# Substitutions in a nanobody modelled against a bacterial DUF4160 protein

The binder, a 123-residue nanobody, covered a surface of the bacterial DUF4160 domain-containing protein formed by short stretches of strand, the adjoining loops and the start of a helix. This surface presented leucine and tryptophan side chains and accessible backbone, flanked by positively charged residues. All structures and binding effects described here were predicted by computation, and none was measured in a laboratory.

Target sequence: MGKVRRGGYIIVWWAGDHEPRHVHVKTSSGRKLGRLDITAMQGLEGWLPDRKLIEVIQQLKTEGRL

Starting nanobody: QVQLQESGGGLVQAGGSLRLSCAASGRTFSTLNTGWFRQAPGKEREFVTAINPDGSITNYADSVKGRFTISRDNAKNTAYLQMNSLKPEDTAVYYCAGYKVGTSVDDLEDAYWGQGTQVTVSS

Computed backbone of the complex, before any changes:
Amino acid sequence: MGKVRRGGYIIVWWAGDHEPRHVHVKTSSGRKLGRLDITAMQGLEGWLPDRKLIEVIQQLKTEGRL
Amino acid sequence: QVQLQESGGGLVQAGGSLRLSCAASGRTFSTLNTGWFRQAPGKEREFVTAINPDGSITNYADSVKGRFTISRDNAKNTAYLQMNSLKPEDTAVYYCAGYKVGTSVDDLEDAYWGQGTQVTVSS
């Protein structure tokens, strides 16, 4: 399990999950926003992530954490 | 507050094209995400596509990728759905929705919704 707090988000993921590779995204206060497919960089179930979140996820990928 | 009205629906042959419009009244259209949803008879409403206020972020359902394109013109307070290569399974009432940036997946029911426009694709 991975977890990081960055850019006003809490981002959580599990290694070895059978679903498309994705993260769970919450606000810093813990309110659920949605799930993001980090390969496609698209929200699941119609959720539309904002630009700041996309940048945070890209940063984490560049750092090797995702 | 925002009011939305869809237009451009109709009857079209399979393989054909159609363009839907979502006209907004009210002050805040340019600050909202805009999305398209559809509901076929006897089925739940399903997500089709969405676009953020400046158009830089889009999301498409897998079933429509490569065939449908969402766009918006904030000067005209209007969003568009270009539908190409239409199939009979695209037959549905299409609804546009407007909602705040950052709206969670669970809160989309609180969006502003249009009344819907019927699209019928004949084989």
């Amino acid at each position: 399990m991975g977890k990081v707090r960055r850019g006003g988000y809490i981002i959580v993921w599990w290694a070895g999950d059978h679903e498309p590779r994705h993260v769970h995204v919450k606000t810093s206060s813990g309110r659920k926003l949605g799930r993001l497919d980090i390969t496609a960089m698209q929200g699941l179930e119609g959720w539309l992530p904002d630009r700041k979140l996309i940048e945070v996820i890209q940063q984490l990928k560049t750092e090797g954490r995702l | 507050q925002v009011q939305l009205q869809e237009s451009g629906g109709g009857l079209v042959q399979a393989g054909g094209s159609l363009r839907l419009s979502c006209a907004a009244s009210g002050r805040t259209f340019s600050t909202l995400n805009t999305g398209w949803f559809r509901q076929a008879p006897g089925k739940e409403r399903e997500f089709v596509t969405a676009i953020n206020p400046d158009g830089s972020i889009t999301n498409y359902a897998d079933s429509v990728k490569g065939r449908f394109t969402i766009s918006r013109d904030n000067a005209k307070n209007t969003a568009y759905l270009q539908m190409n290569s239409l199939k009979p399974e695209d037959t549905a009432v299409y609804y546009c929705a407007g909602y705040k940036v950052g709206t969670s997946v669970d809160d989309l029911e609180d969006a502003y919704w249009g009344q819907g426009t019927q699209v019928t694709v004949s084989s």

Numbering runs sequentially along each chain and follows no antibody scheme. In the starting design, the first baseline, binder Asn33, Ala50 and Ile57 surrounded target Leu48. Binder Asn59, Thr103 and Val105 formed hydrogen bonds along the site, while binder Asp54, Asp106 and Asp107 made salt bridges to target Arg51, Lys32 and Arg31, respectively.

## 1. G102M and V105Y

With G102M and V105Y, the nanobody was predicted to bind far less strongly. In CDR3, Gly102 had grazed target Leu33, while Val105 had paired with the Leu33 backbone and rested against target Glu45 and Trp47. The variant could not be placed reliably. Added bulk may have crowded the loop, but neither substitution was isolated.

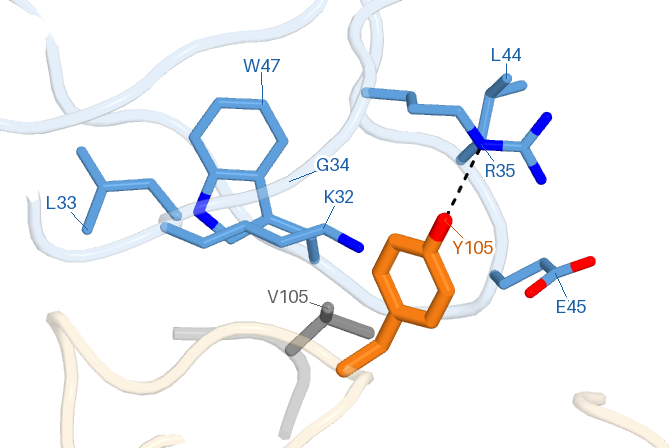
V105Y near target Leu33, Glu45 and Trp47, with the old side chain in gray, the new one in orange and target residues in blue. Throughout, dashed lines are the polar contacts of just the one model drawn; the description keeps to bonds found in a majority of the models.

## 2. I51W

Against the baseline, I51W was predicted to make a much poorer binder. Ile51 in CDR2 had only brushed target Leu48, and no dependable complex emerged with tryptophan. With so little direct contact to lose, the large, rigid ring may instead have disturbed CDR2 itself.

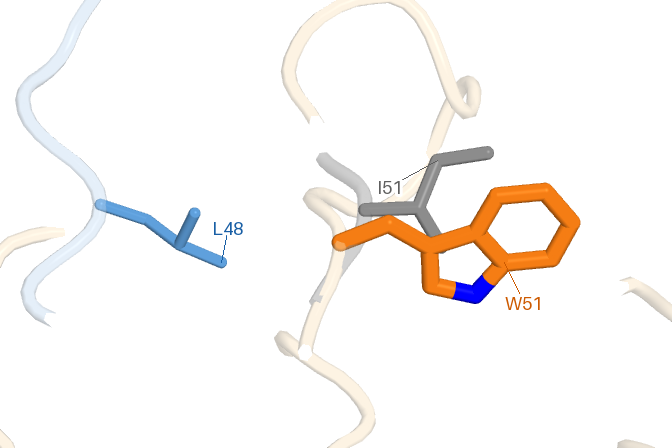
I51W beside target Leu48.

## 3. I57D and D106Q

For I57D with D106Q, the computed verdict was impaired binding. In CDR2, Asp57 kept the isoleucine's contact with target Leu48 but not with Arg51, which also lost its bonds to binder Asp54 and Ser56. In CDR3, neutral Gln106 gave up the salt bridge to target Lys32 and only skimmed Glu45. New contacts with target Gly46 and the Leu33 backbone apparently did not compensate.

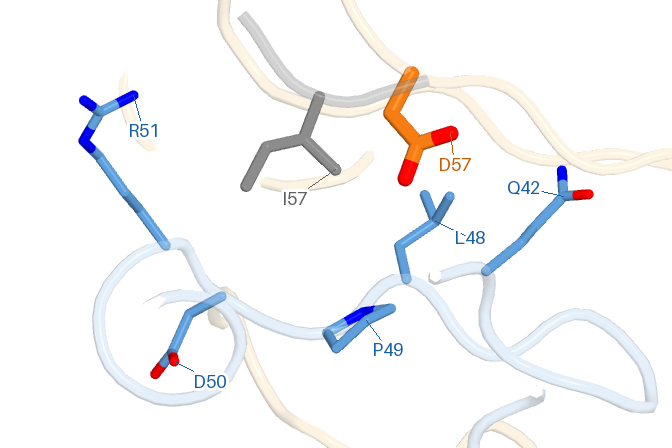
I57D near target Leu48 and Arg51.

## 4. T58A

When T58A was tried, modelled binding dropped. Thr58 in CDR2 had made marginal contact with target Gln42 and Leu48, and the alanine variant had no reliable bound position. Such faint contacts did not explain the decline.

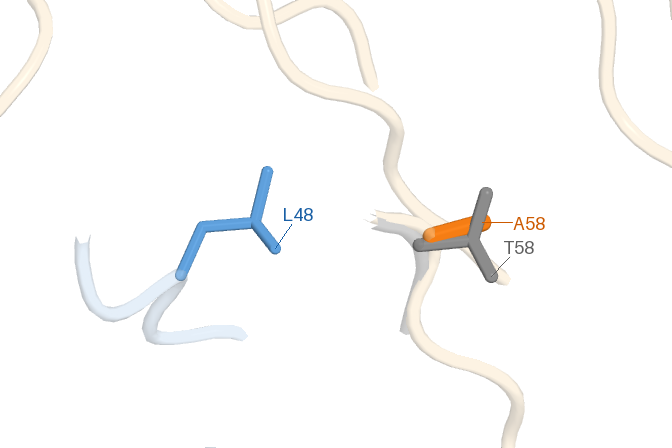
T58A beside target Leu48.

## 5. T103F

Carrying T103F, the nanobody was expected to bind much less strongly. Thr103 in CDR3 had used its backbone to hydrogen-bond to target Trp47, and the variant's placement was uncertain. Phenylalanine offers the same backbone groups, so its bulk or the missing hydroxyl was the likelier cause.

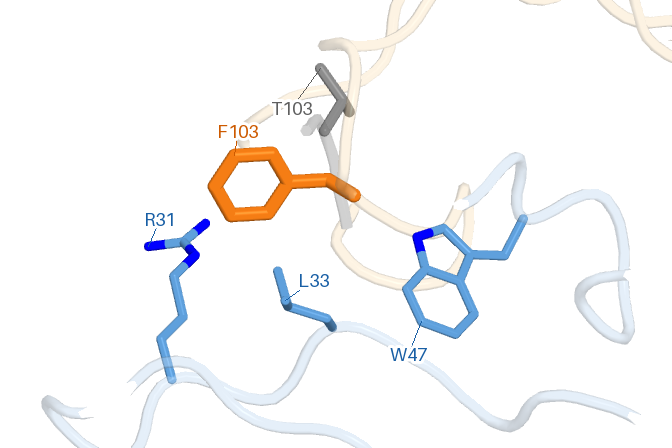
T103F near target Arg31, Leu33 and Trp47.

## 6. A50V and T103K

Together, A50V and T103K left a far poorer predicted binder than the baseline. Ala50 in CDR2 had lain against target Leu48, and binder Thr103 had bonded to target Trp47. No trustworthy complex was obtained. Branched valine may have crowded Leu48, or a long, positive lysine may have suited CDR3 poorly.

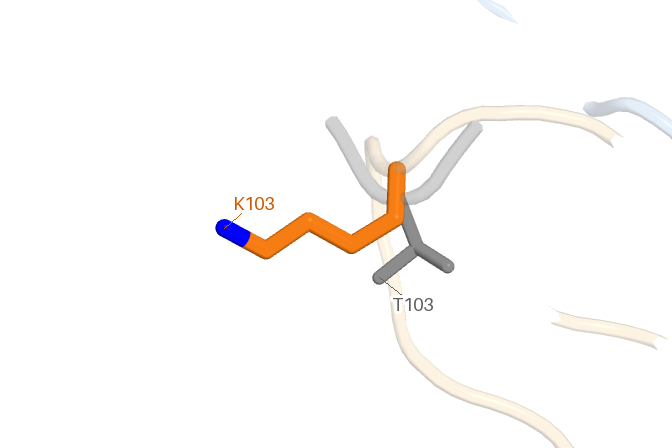
T103K, with no target residue near enough to be drawn.

## 7. L108V

The L108V variant was judged severely impaired in predicted binding. Leu108 in CDR3 had no persistent target contact, yet the variant lacked a dependable binding geometry. Contacts did not account for this, although leucine might have supported the loop's shape.

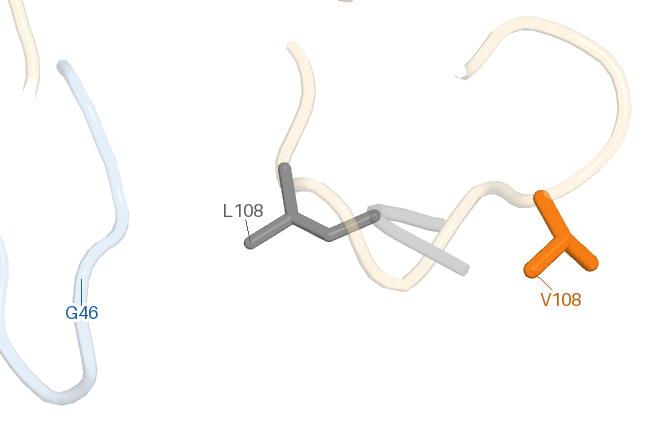
L108V overlaid on the baseline pose, near target Gly46.

## 8. S104W

With S104W, modelled binding fell sharply. Ser104 in CDR3 had sat against target Leu33, between two binder residues that hydrogen-bonded to the target through their backbones. The variant could not be positioned with confidence, suggesting that this close approach left little room for an indole ring.

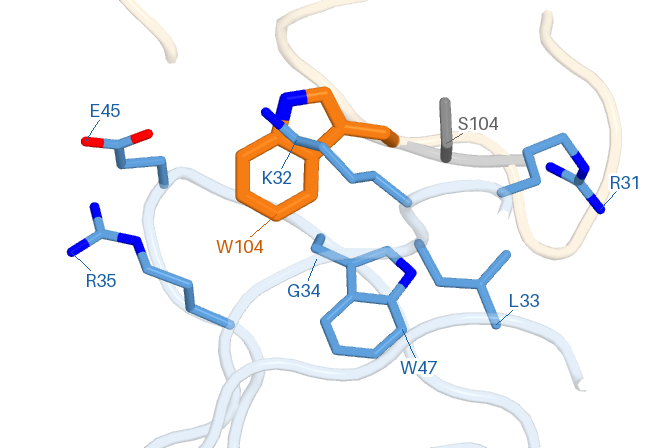
S104W near target Arg31, Lys32, Leu33 and Trp47.

## 9. I57Y and G102Q

After I57Y and G102Q, the nanobody was predicted to bind far more weakly. Binder Ile57 had contacted target Leu48 and Arg51, while binder Gly102 had just reached target Leu33. No reliable arrangement was found. Both side chains grew, and either could have disrupted the fit.

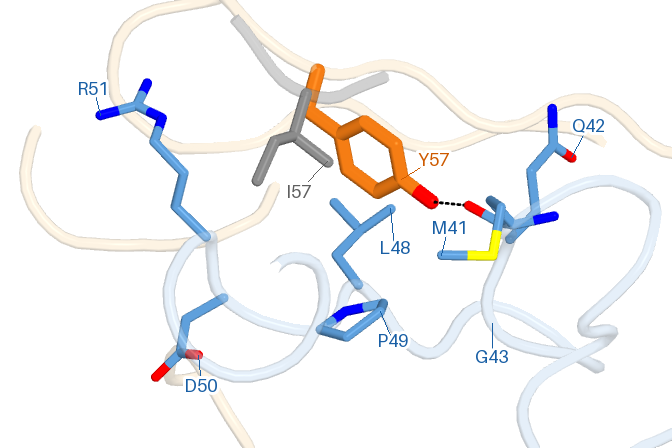
I57Y near target Gln42, Leu48 and Arg51.

## 10. L108G

Relative to the baseline, L108G was predicted to give a much poorer binder. It removed a side chain that had no steady hold on the target, and the complex became uncertain. Taken with L108V, this suggested a structural role for leucine within the nanobody.

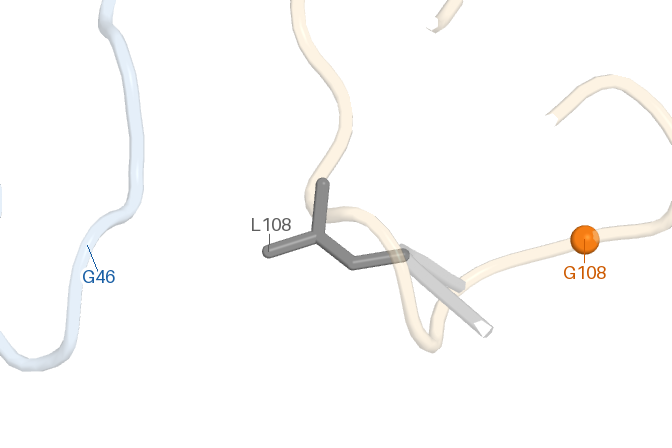
L108G overlaid on the baseline pose, near target Gly46.

## 11. I57V and V105T

The computed verdict on I57V with V105T was greatly impaired binding. The first shortened the CDR2 side chain lying against target Leu48 and Arg51, and the second put a hydroxyl on the CDR3 residue facing target Glu45 and Trp47. Without a dependable complex, the large effect of these modest changes could not be assigned to either.

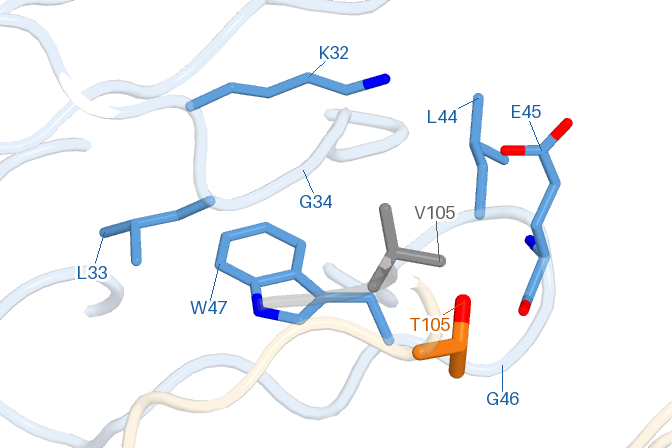
V105T overlaid on the baseline pose, near target Leu33, Glu45 and Trp47.

## 12. N33V and D54Y

When N33V and D54Y were combined, modelled binding dropped steeply. Asn33 in CDR1 had contacted target Leu48, and Asp54 in CDR2 had paired with target Arg51. The variant's placement was unresolved. Tyrosine cannot preserve that salt bridge, though valine may also have contributed to the loss.

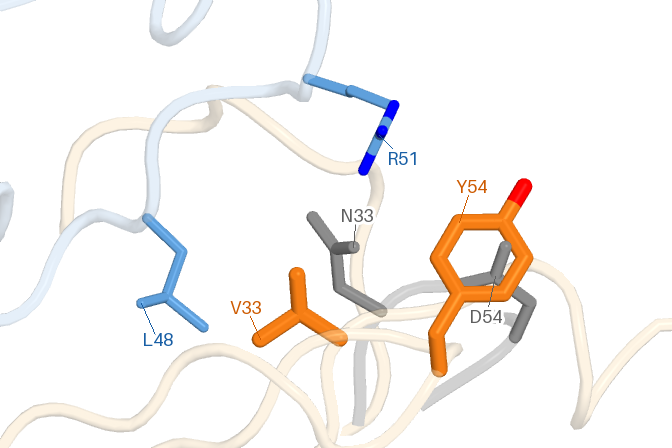
N33V and D54Y with target Leu48 and Arg51.

## 13. A50M and D54Q

With A50M and D54Q, the nanobody was expected to bind much less strongly. These CDR2 substitutions enlarged the residue beside target Leu48 and neutralized the partner of target Arg51. No convincing complex resulted, which was consistent with crowding, lost charge pairing or both.

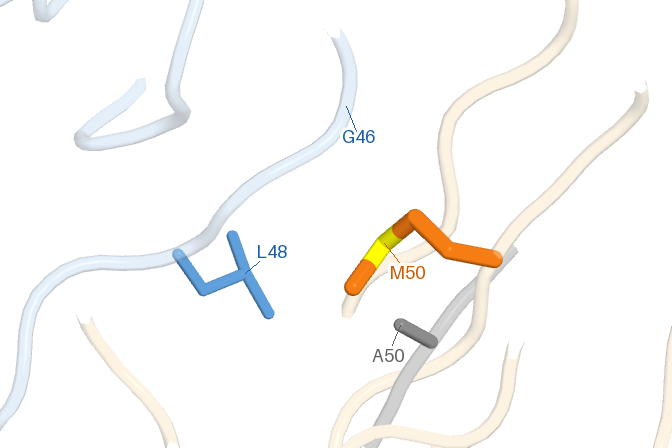
A50M near target Gly46 and Leu48.

## 14. V105N

V105N was predicted to leave binding about unchanged and was not carried forward. Binder Asn105 kept the backbone hydrogen bond with target Leu33 and the contact with Trp47, but no longer lay against Glu45. The salt bridges from binder Asp106 and Asp107 also disappeared. Position 105 thus seemed to tolerate a compact polar residue, and those bridges appeared dispensable in this variant.

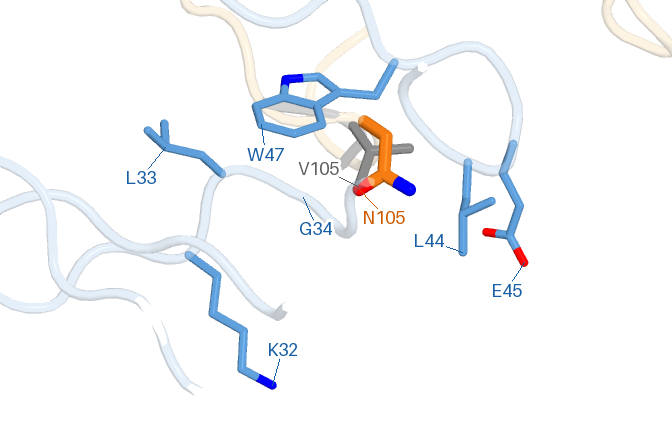
V105N near target Lys32, Leu33, Glu45 and Trp47.

## 15. I51M and S104G

For I51M with S104G, the computed verdict was improved binding, and this variant became the baseline. Met51 in CDR2, like isoleucine, only brushed target Leu48. In CDR3, Gly104 exchanged serine's packing against target Leu33 for light contact with Arg31, Lys32, Leu33 and Trp47. Glycine's small size and backbone freedom may have let the loop settle, but the contacts offered no clear explanation and neither substitution was tested alone.

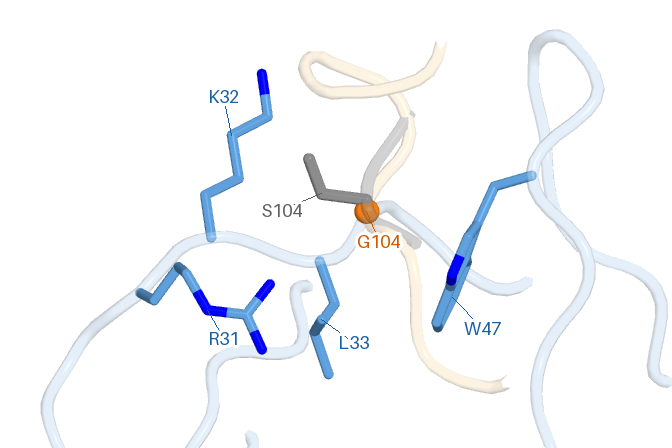
S104G near target Arg31, Lys32, Leu33 and Trp47.

## 16. G102N

When G102N was added to the new baseline, modelled binding dropped. Gly102 in CDR3 had grazed target Arg31 and Leu33, whereas Asn102 lay against target Asp50 and hydrogen-bonded to it. The added bond did not explain the decline, which may have reflected a loop conformation better suited to glycine.

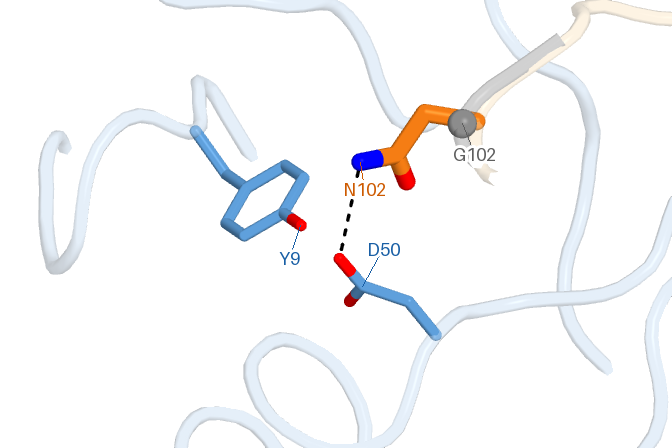
G102N near target Tyr9 and Asp50.

## 17. N59L

With N59L, the nanobody was predicted to bind more strongly, and the substitution joined the baseline. Asn59 in CDR2 had contacted target Gln42 and hydrogen-bonded to the backbone of Gly43 and Trp47. Leucine gave up those bonds and packed against Gln42, Gly46 and Trp47. Elsewhere, binder Val101 gained contact with target Asp50, while binder Val105 and Asp106 lost packing against target Glu45 and Lys32, respectively. Leucine is similar in size to asparagine but cheaper to remove from water, which may have outweighed the lost bonds.

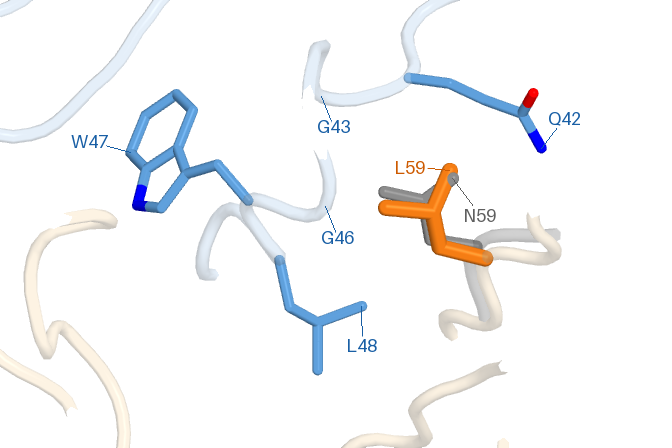
N59L near target Gln42, Gly43, Gly46 and Trp47.

## 18. T103W

Against the updated baseline, T103W was predicted to make a far poorer binder. The backbone hydrogen bond to target Trp47 survived, and binder Asp106 regained packing against target Lys32. However, binder Ala50, Val101 and Val105 lost their respective contacts with target Leu48, Asp50 and Trp47. The large ring probably altered how the nanobody sat, in keeping with the earlier enlargements at this position.

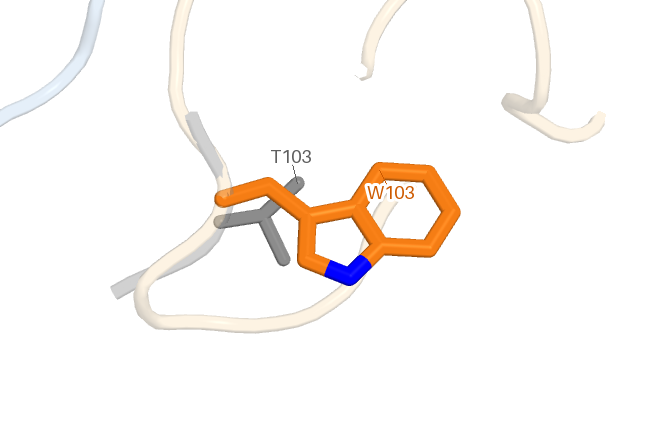
T103W, with no target residue near enough to be drawn.

## 19. I57N and L59Y

The variant with I57N and L59Y was judged severely impaired in predicted binding. Binder Ile57 had spanned target Leu48, Asp50, Arg51 and Ile54, whereas asparagine made only a hydrogen bond to the backbone of target Pro49. Binder Tyr59 contacted target Gln42 and Gly43 but not Gly46 or Trp47. Although new contacts formed elsewhere, binder Asp54 lost its salt bridge and Thr103 its backbone bond. The pair appeared to shift the interface at the expense of nonpolar packing.

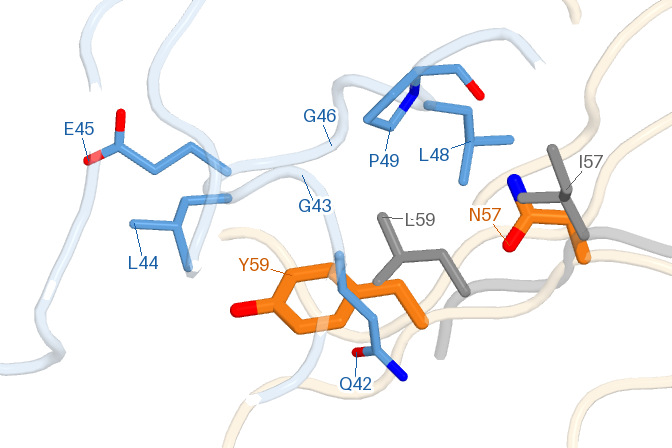
I57N and L59Y near target Gln42, Gly43, Leu48 and Pro49.

## Final design and target preferences

The best design carried I51M, S104G and N59L. It was predicted to bind far better than the starting nanobody, with a confidently modelled interface.

Final nanobody: QVQLQESGGGLVQAGGSLRLSCAASGRTFSTLNTGWFRQAPGKEREFVTAMNPDGSITLYADSVKGRFTISRDNAKNTAYLQMNSLKPEDTAVYYCAGYKVGTGVDDLEDAYWGQGTQVTVSS

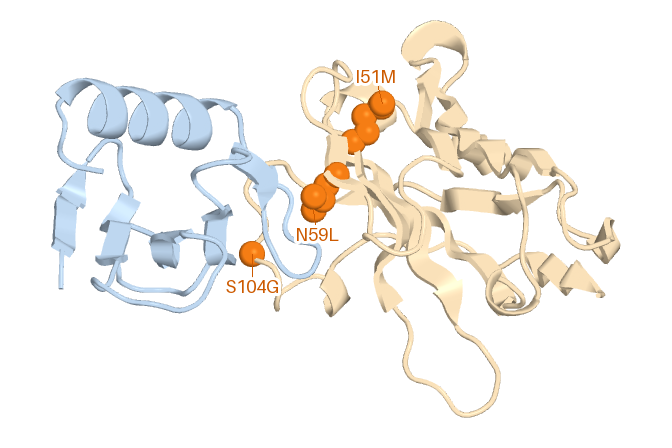
The final complex, with the target in pale blue, the binder in pale orange and the I51M, S104G and N59L substitutions as orange spheres.

The predictions favored close, largely nonpolar packing over the target's Gly46 to Leu48 loop. On the binder, this came from small Ala50, aliphatic Ile57 and Leu59, framework Phe47 and CDR1 Asn33. They also favored an acidic residue at binder position 54, assisted by Ser56, facing target Arg51. Every variant that lost this salt bridge fared worse, although each carried other changes too.

In CDR3, the predictions favored compact residues that allowed backbone hydrogen bonds to target Leu33 and Trp47: glycine at 102, threonine at 103, valine or asparagine at 105, and glycine at 104 when accompanied by Met51 in CDR2. The salt bridges from binder Asp106 and Asp107 remained in the final design but seemed less essential.

The predictions disfavored aromatic substitutions at binder positions 51, 103 and 104, as well as trimming binder Thr58 or Leu108, even though those two residues made little or no steady contact with the target.